Shaping a minibinder against a DLP12 prophage DNA packaging protein

Our target is the DNA packaging protein of the DLP12 prophage, possibly just one domain of it: MCIRDRLTRAQADAQELKNARDSAEVVETAFCTFVLSRIAGEIASILDGLPLSVQRRFPELENRHVDFLKRDIIKAMNKAAALDERVPGLLSEYIEQSG

The starting design is a helical minibinder of 72 residues: SRERLRELAREFSEETIEELKEFVREHVPEEDAPSMVRLLDFAQLLYRKGPDGREIARAIYMAIILLVLLMQ

The predicted pose of the binder on its target:
């Protein structure tokens, strides 16, 4: 194996290492996107159940207080969906199913 | 600032709810902060109602922390 063949192989090996590193970077970005989408889903899950839980556990609260709670909750859920654009489809589907 | 949110996420008390309200007032845009503060005010009210209220208050508290983290 001559020097030129070893250099060509070394260049190929360097490119493969760079490609593997870039692939890991892409996976890290996909993982971060998945985690962000998971967090947005957790926010929606927590918030969606709150008005009913409050009404059941604290029936002495007037409907007006619960209605204000719902409005602020919906605003928070919409903000979460806006911050994570990859979540809007999931949020829309969830709203249809729970309607 | 993000480190402060992580500290608040590890604790939960009437004091930390008040601290989160101050953090929201200072760091969250004015179009979004009032509704978050109102939710935290409601969490304080629930906290004072006992264990069942405290459970719901913690859910609100954690939801707001997560939302503010997304905004950072």
């Amino acid at each position: 194996m001559c020097i030129r063949d070893r250099l060509t192989r070394a260049q190929a090996d360097a490119q493969e290492l760079k490609n593997a590193r870039d692939s890991a970077e892409v996976v890290e970005t996909a993982f971060c996107t998945f985690v962000l989408s998971r967090i947005a889903g957790e926010i929606a899950s927590i918030l969606d159940g709150l008005p009913l839980s409050v009404q059941r556990r604290f029936p002495e609260l007037e409907n007006r207080h619960v209605d204000f709670l719902k409005r602020d909750i919906i605003k928070a859920m919409n903000k979460a969906a806006a911050l994570d654009e990859r979540v809007p489809g999931l949020l829309s589907e969830y709203i249809e199913q729970s309607g | 600032s993000r480190e402060r949110l992580r500290e608040l996420a590890r604790e939960f008390s009437e004091e930390t709810i008040e601290e989160l309200k101050e953090f929201v007032r200072e760091h969250v845009p004015e179009e979004d902060a009032p509704s978050m503060v109102r939710l935290l005010d409601f969490a304080q009210l629930l906290y004072r109602k006992g264990p069942d209220g405290r459970e719901i208050a913690r859910a609100i508290y954690m939801a707001i922390i997560l939302l503010v983290l997304l905004m950072q």

The site on the target is mostly helical. A hydrophobic stretch runs through Ile43, Leu47, Leu50 and Val54 to a loop carrying Phe58, Glu60 and Leu61, with Arg57 just before the loop. Another helix presents Leu69, Asp72, Ala76 and Lys79. The binder meets this surface with its third and fourth helices, using nonpolar side chains along with salt bridges from its Asp32, Arg38 and Lys49.

Every structure and binding outcome here comes from computer prediction, and none has been measured. Each mutant is built from the best design so far, the incumbent, and compared with it.

We begin with Glu55Asn, in the binder's fourth helix, which is predicted to bind better. Neither the glutamate nor the asparagine keeps steady contact with the target. Elsewhere, the binder's Leu67 comes to rest against the target's Ile43, so the benefit may be indirect. This mutant becomes the incumbent.

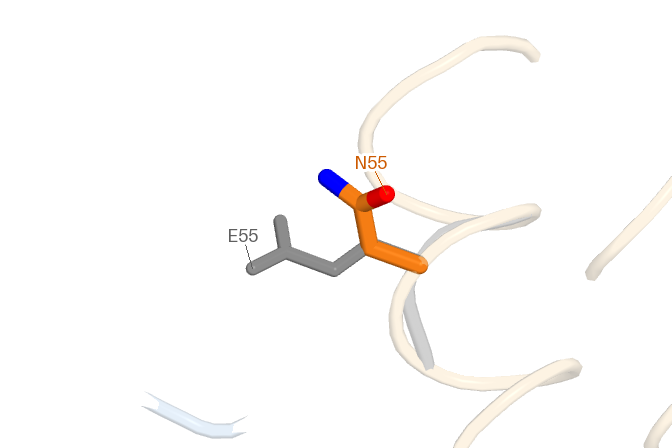
Glu55Asn with the old binder overlaid on the new pose, the old side chain gray and the new one orange; target residues, blue in these close-ups, are too distant to appear. Each close-up shows one of several predicted models, with close polar atoms joined by dashes; some don't hold up in repeat predictions, and the text doesn't count them.

Lys49Ile, in the third helix, brings a large predicted loss. The lysine lies against the target's Phe58 and forms a salt bridge with Glu60, pairing a greasy stem with a charged tip. Isoleucine is shorter, branched and uncharged, and probably cannot do both jobs. The mutant cannot be placed reliably on the target, and we keep the lysine.

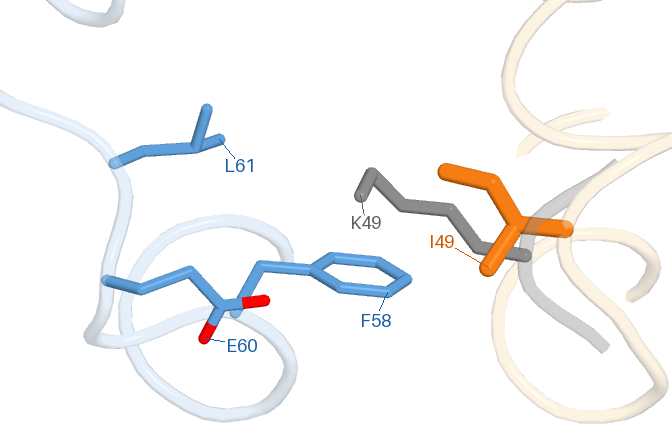
Lys49Ile beside the target's Phe58, Glu60 and Leu61.

Ile60Leu, in the fourth helix, is expected to enhance affinity. Both side chains touch the target's Leu50, but with leucine the binder's Leu46 also reaches Val54, while its Leu66 loses Ile39. Moving the branch away from the backbone generally suits a helix, and may let these surfaces settle together more comfortably. Leu60 is carried forward.

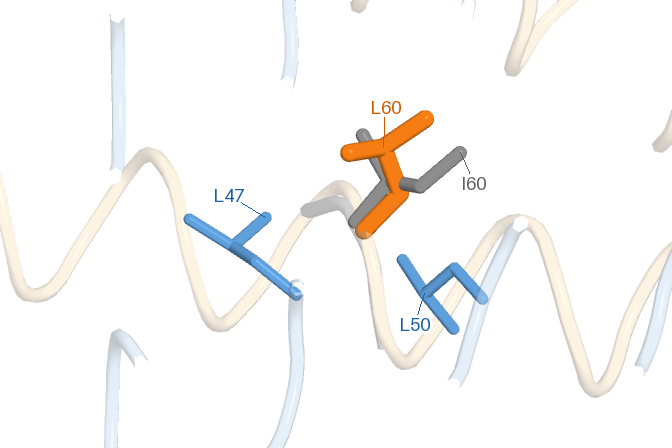
Ile60Leu with the target's Leu47 and Leu50.

With Leu66Ala, further along that helix, predicted binding is essentially unchanged. Alanine still reaches the target's Ile43, as leucine did, although the binder's Ala63 loses touch with Ile46. The extra bulk of leucine seems dispensable here, but the incumbent stays as it is.

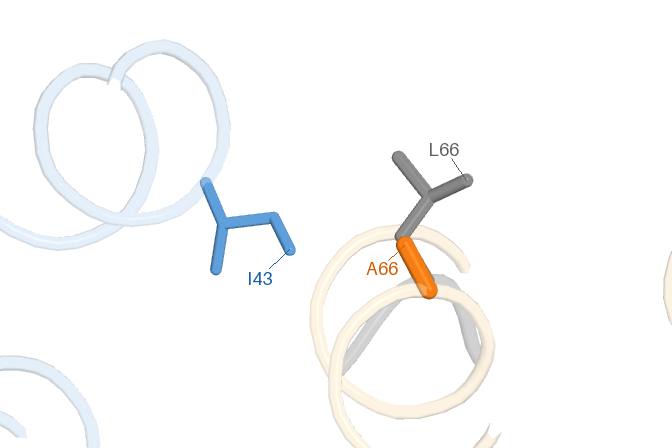
Leu66Ala next to the target's Ile43.

Now we combine Asn55Glu, Ile64Leu, Leu66Ala and Leu69Met, all in the fourth helix, and get a better predicted binder. The restored Glu55 now forms a salt bridge with the target's Arg57, and Ala66 keeps the contact with Ile43. Binder positions 64 and 69 have no steady partner on the target before or after. The bridge is a tempting explanation, but replacing this same glutamate was favorable earlier, and no single mutation can take the credit. All four pass into the new incumbent.

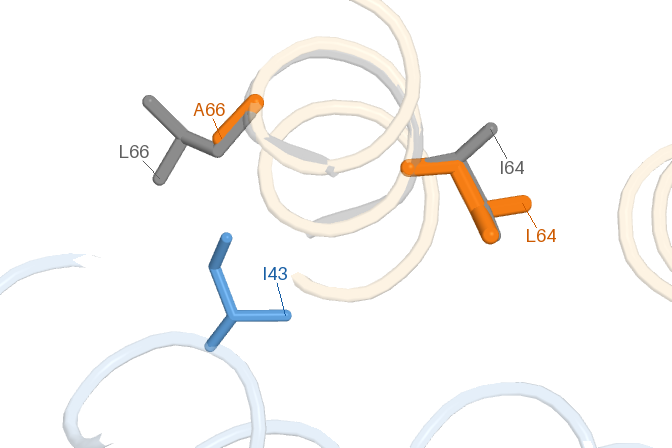
Leu66Ala and Ile64Leu, with the target's Ile43.

Leu39Tyr, in the third helix, is predicted to bind far worse. The incumbent's leucine nestles against the target's Asp72 and Ile73, whereas the mutant has no dependable binding arrangement. A rigid aromatic ring with a hydroxyl may be too much to fit against this target helix. Leu39 stays.

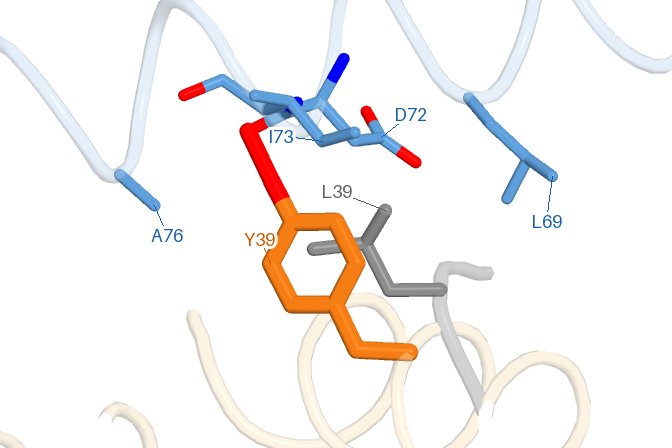
Leu39Tyr among the target's Leu69, Asp72, Ile73 and Ala76.

Leu70Ala, near the binder's C-terminus, makes little difference to predicted affinity. Leucine touches the target's Ala40; alanine touches Leu83 instead, and the binder's Leu67 picks up Leu83 too. This end of the interface can apparently trade one nonpolar contact for another. The incumbent keeps Leu70.

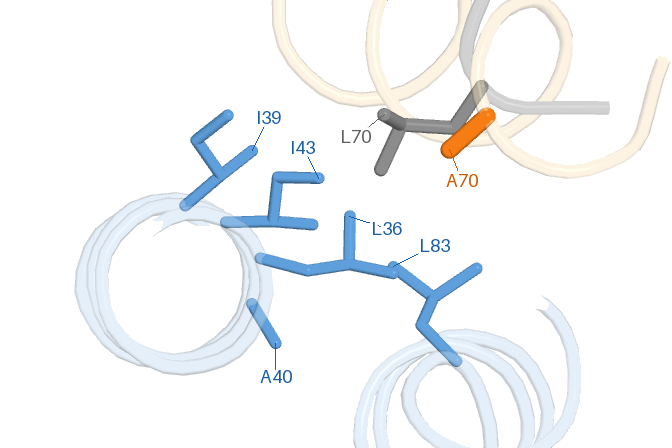
Leu70Ala with the target's Leu36, Ile39, Ala40, Ile43 and Leu83.

For Arg10Glu, Lys49Tyr, Ile56Phe and Ala66Leu together, predicted binding is much weaker. Position 10, in the binder's first helix, makes no steady target contact, and position 66 touches Ile43 either way. Tyr49 keeps the target's Phe58 but gives up Leu61 and the salt bridge with Glu60. Phe56 adds Phe58 to the isoleucine's contacts with Ser53, Val54 and Arg57, while the binder's Leu46 loses Val54. The missing charge and crowding by the new rings are plausible causes, though we cannot separate them. None of these mutations is kept.

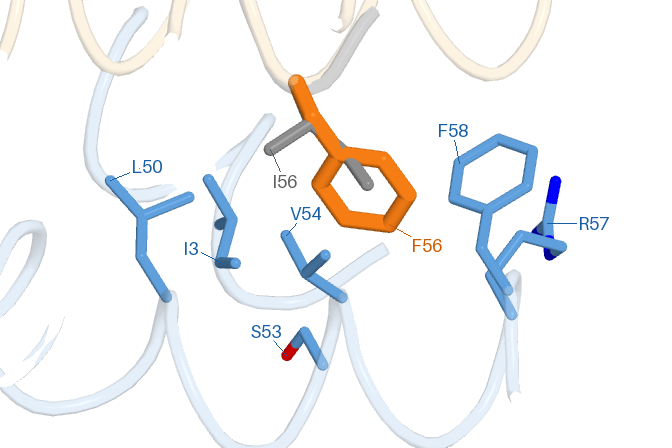
Ile56Phe, with the old binder overlaid on the new pose, near the target's Leu50, Ser53, Val54, Arg57 and Phe58.

Leu67Phe, in the fourth helix, is expected to reduce affinity sharply. The ring meets the same target residues as the leucine: Ile43, Ala76, Lys79 and Ala80. The changes lie elsewhere. The binder's Phe42 gains His65 and its Leu70 gains Ile43, while its Asp52 no longer lies against Arg57 and its Met71 leaves Lys79. Perhaps the larger side chain shifts the whole helix, though the contacts alone do not explain so large a drop. We retain Leu67.

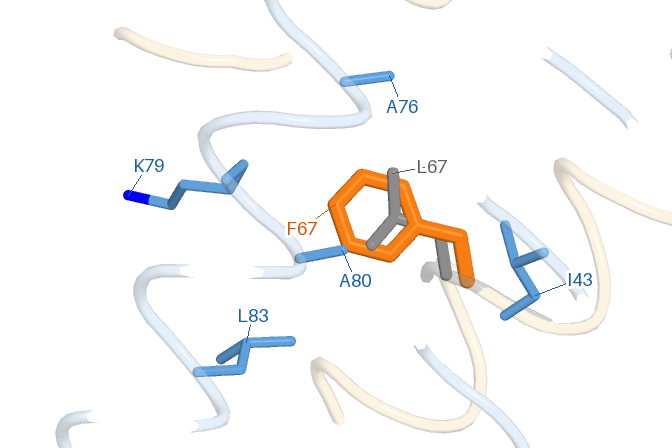
Leu67Phe amid the target's Ile43, Ala76, Lys79, Ala80 and Leu83.

The combination of Leu39Phe, Leu46Asp, Glu55Asp and Ala59Gly is a much poorer predicted binder. Its position on the target is uncertain, so we can reason only from the incumbent's contacts. Phe39 brings a ring to where leucine meets the target's Asp72 and Ile73. Asp46 puts a charge where leucine covers Val54 and Phe58. Asp55 shortens the side chain that bridges to Arg57, and Gly59 replaces a helix-friendly alanine that grazes Ile46 and Leu50. Any of these could contribute, and all are dropped.

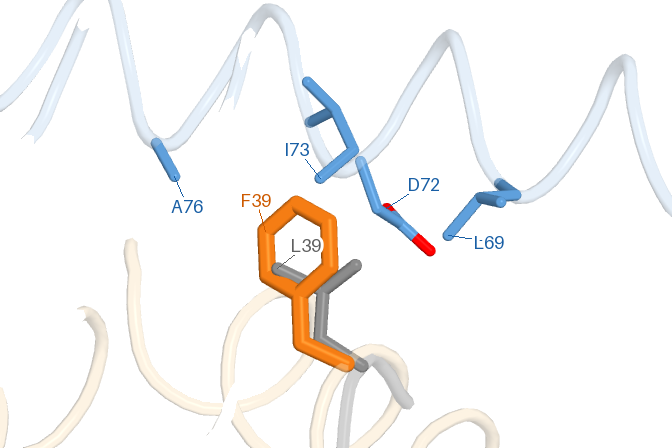
Leu39Phe, with the mutant overlaid on the incumbent's pose, near the target's Leu69, Asp72, Ile73 and Ala76.

Arg38Phe, in the third helix, leaves predicted affinity about where it was. Arginine forms a salt bridge with the target's Asp72, but also sits near the positive Lys75. Phenylalanine gives up both the attraction and the repulsion, stays against Asp72 and reaches Phe68. These effects may roughly cancel, and Arg38 remains in the incumbent.

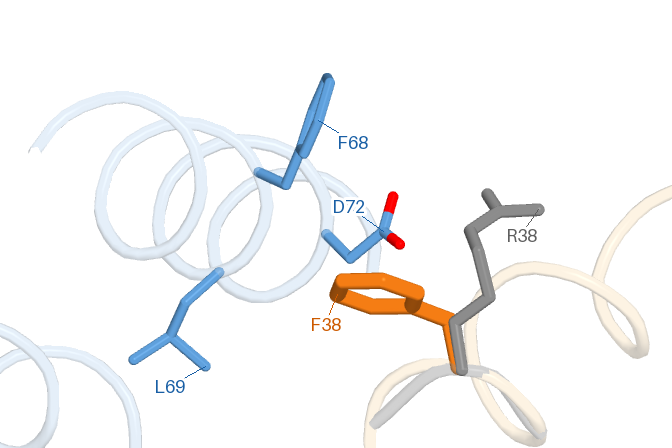
Arg38Phe beside the target's Phe68, Leu69 and Asp72.

Ser1Met, Glu14Leu, Asp52Glu and Ile56Glu, made together, give a predicted loss. The first two, at the binder's N-terminus and in its second helix, have no steady target contacts. At position 52, the salt bridge with the target's Arg57 gives way to a backbone hydrogen bond. Glu56 forms its own bridge to Arg57 and a hydrogen bond to Ser53, but lies against the nonpolar Leu50 and Val54. Shielding a carboxylate from water there may cost more than the new bonds repay, although this mutant does not isolate that effect. The incumbent stands.

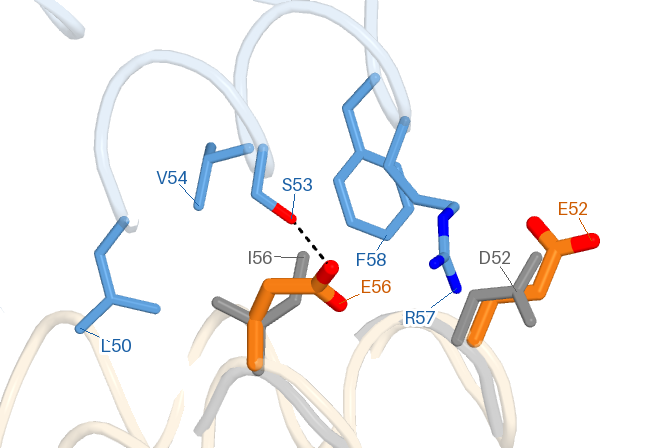
Ile56Glu and Asp52Glu with the target's Leu50, Ser53, Val54, Arg57 and Phe58.

Gly53Phe, near the start of the fourth helix, is predicted to bind much worse. The glycine only brushes the target's Phe58, and with phenylalanine no trustworthy complex emerges. There may be no room for a ring so close to the target, or the binder's backbone may need glycine's flexibility. Gly53 is kept.

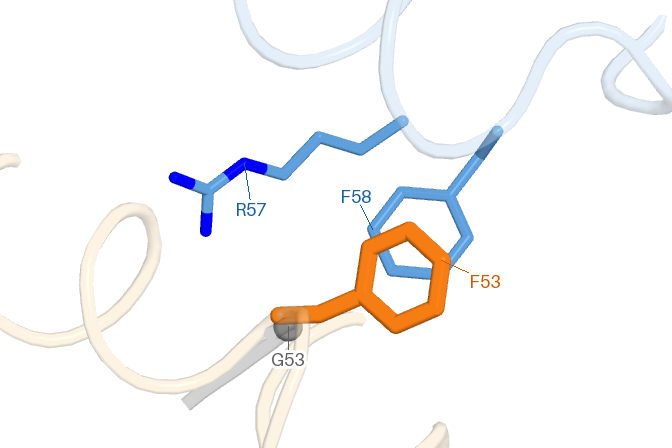
Gly53Phe, with the mutant overlaid on the incumbent's pose, near the target's Arg57 and Phe58.

With Ile56Thr, predicted binding is weaker. Isoleucine sits firmly against the target's Ser53, Val54 and Arg57, while the smaller, more polar threonine only skims that patch. The binder's Leu46 also loses Val54, and its Asp52 loses Arg57, salt bridge included. This suggests that isoleucine both fills a hydrophobic space and steadies its neighbors, and it stays.

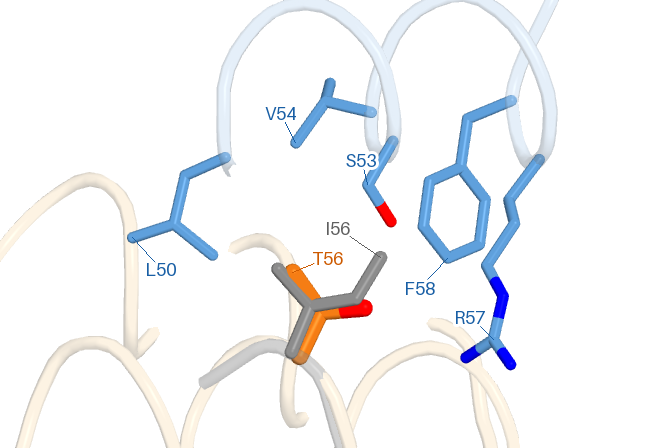
Ile56Thr facing the target's Leu50, Ser53, Val54, Arg57 and Phe58.

Lys49Gly is expected to reduce affinity. The contact with the target's Leu61 and the salt bridge with Glu60 disappear, leaving only a faint touch on Phe58. Every replacement tried here removes lysine's charge, which supports a role for the bridge. Glycine's predicted penalty is milder than isoleucine's, however, so shape probably matters too. We hold on to Lys49.

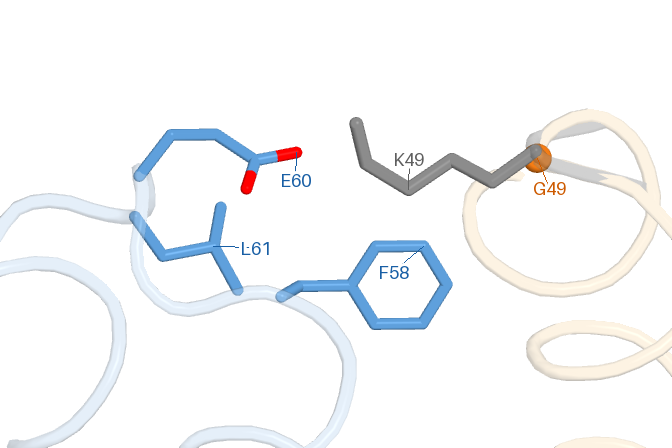
Lys49Gly with the target's Phe58, Glu60 and Leu61.

Leu39Ile is predicted to bind about as well as the incumbent. Isoleucine keeps the target's Asp72 and Ile73 and adds Leu69. Elsewhere, the binder's Ala59 settles against Leu50 while its Leu67 loses Ile43. Set beside the aromatic mutants, this suggests that the position accepts either branching pattern at leucine's size. The incumbent is unchanged.

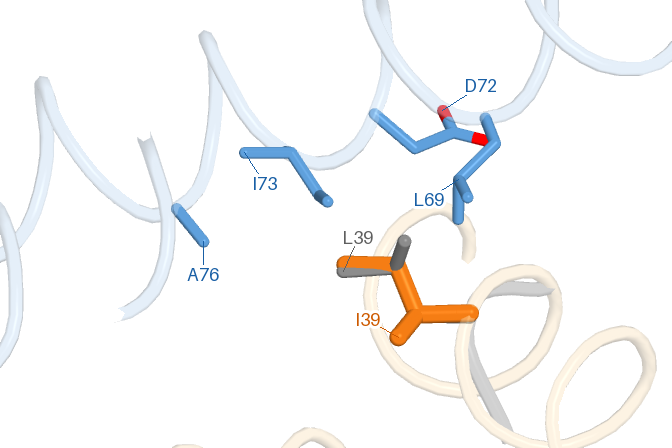
Leu39Ile, with the old binder overlaid on the new pose, among the target's Leu69, Asp72, Ile73 and Ala76.

Gly53Asn produces a large predicted loss. Where glycine just grazed the target's Phe58, asparagine makes a hydrogen bond to Arg57. But the binder's Lys49 loses its bridge to Glu60, its Asp52 no longer rests against Arg57, and its Leu46 leaves Val54. Since a polar side chain and an aromatic one both fare badly, the likely requirement is glycine's small size or backbone freedom. The mutation is discarded.

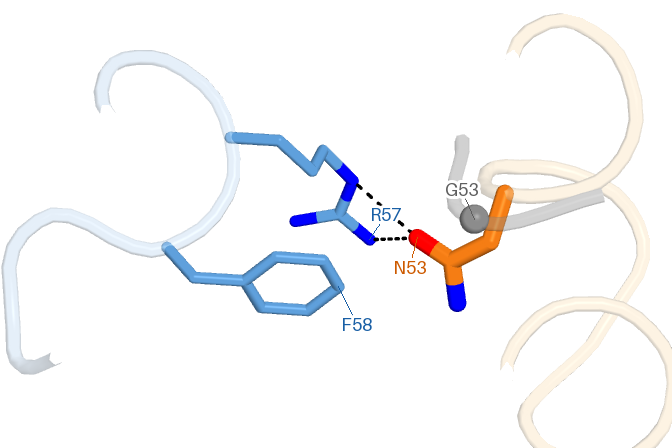
Gly53Asn beside the target's Arg57 and Phe58.

The best design overall is therefore the incumbent formed by Asn55Glu, Ile64Leu, Leu66Ala and Leu69Met, and it is predicted to bind far better than the start, with a confidently modelled interface. Because Glu55 has returned, its net mutations are Ile60Leu, Ile64Leu, Leu66Ala and Leu69Met.

Here is its sequence: SRERLRELAREFSEETIEELKEFVREHVPEEDAPSMVRLLDFAQLLYRKGPDGREIARALYMALIALVMLMQ

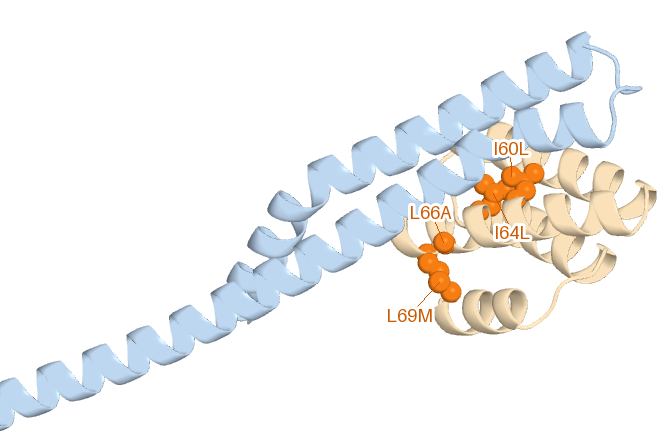
The whole final complex, with the target pale blue, the binder pale orange and side chains that differ from the start as orange spheres.

So what does this target want? The predictions favor a hydrophobic face built largely from medium-sized aliphatic side chains. On the binder, that means leucine or isoleucine at 39 against the target's Asp72 and Ile73, isoleucine at 56 against Ser53, Val54 and Arg57, leucine at 60 against Leu50, and leucine at 67 between Ile43 and Ala76, Lys79 and Ala80. The binder's Phe42 and Leu46 complete that face over Val54, Leu69 and Phe58, though neither is tested alone.

Near the target's loop, the predictions favor lysine at binder position 49, reaching across Phe58 to Glu60, and glycine at 53. The binder's Asp52 and Glu55 pair with Arg57, and its Asp32 with Lys79, but their individual worth is unsettled. There is more freedom at 38, which takes arginine or phenylalanine, and at 66 and 70, which take leucine or alanine.

The modelled outcomes argue against aromatic rings at binder positions 39 and 67, a smaller polar residue at 56, stripping the charge from 49, and adding a side chain at 53. Here a new hydrogen bond or salt bridge is no guarantee of a predicted gain, so judge each one by what happens to the packing around it.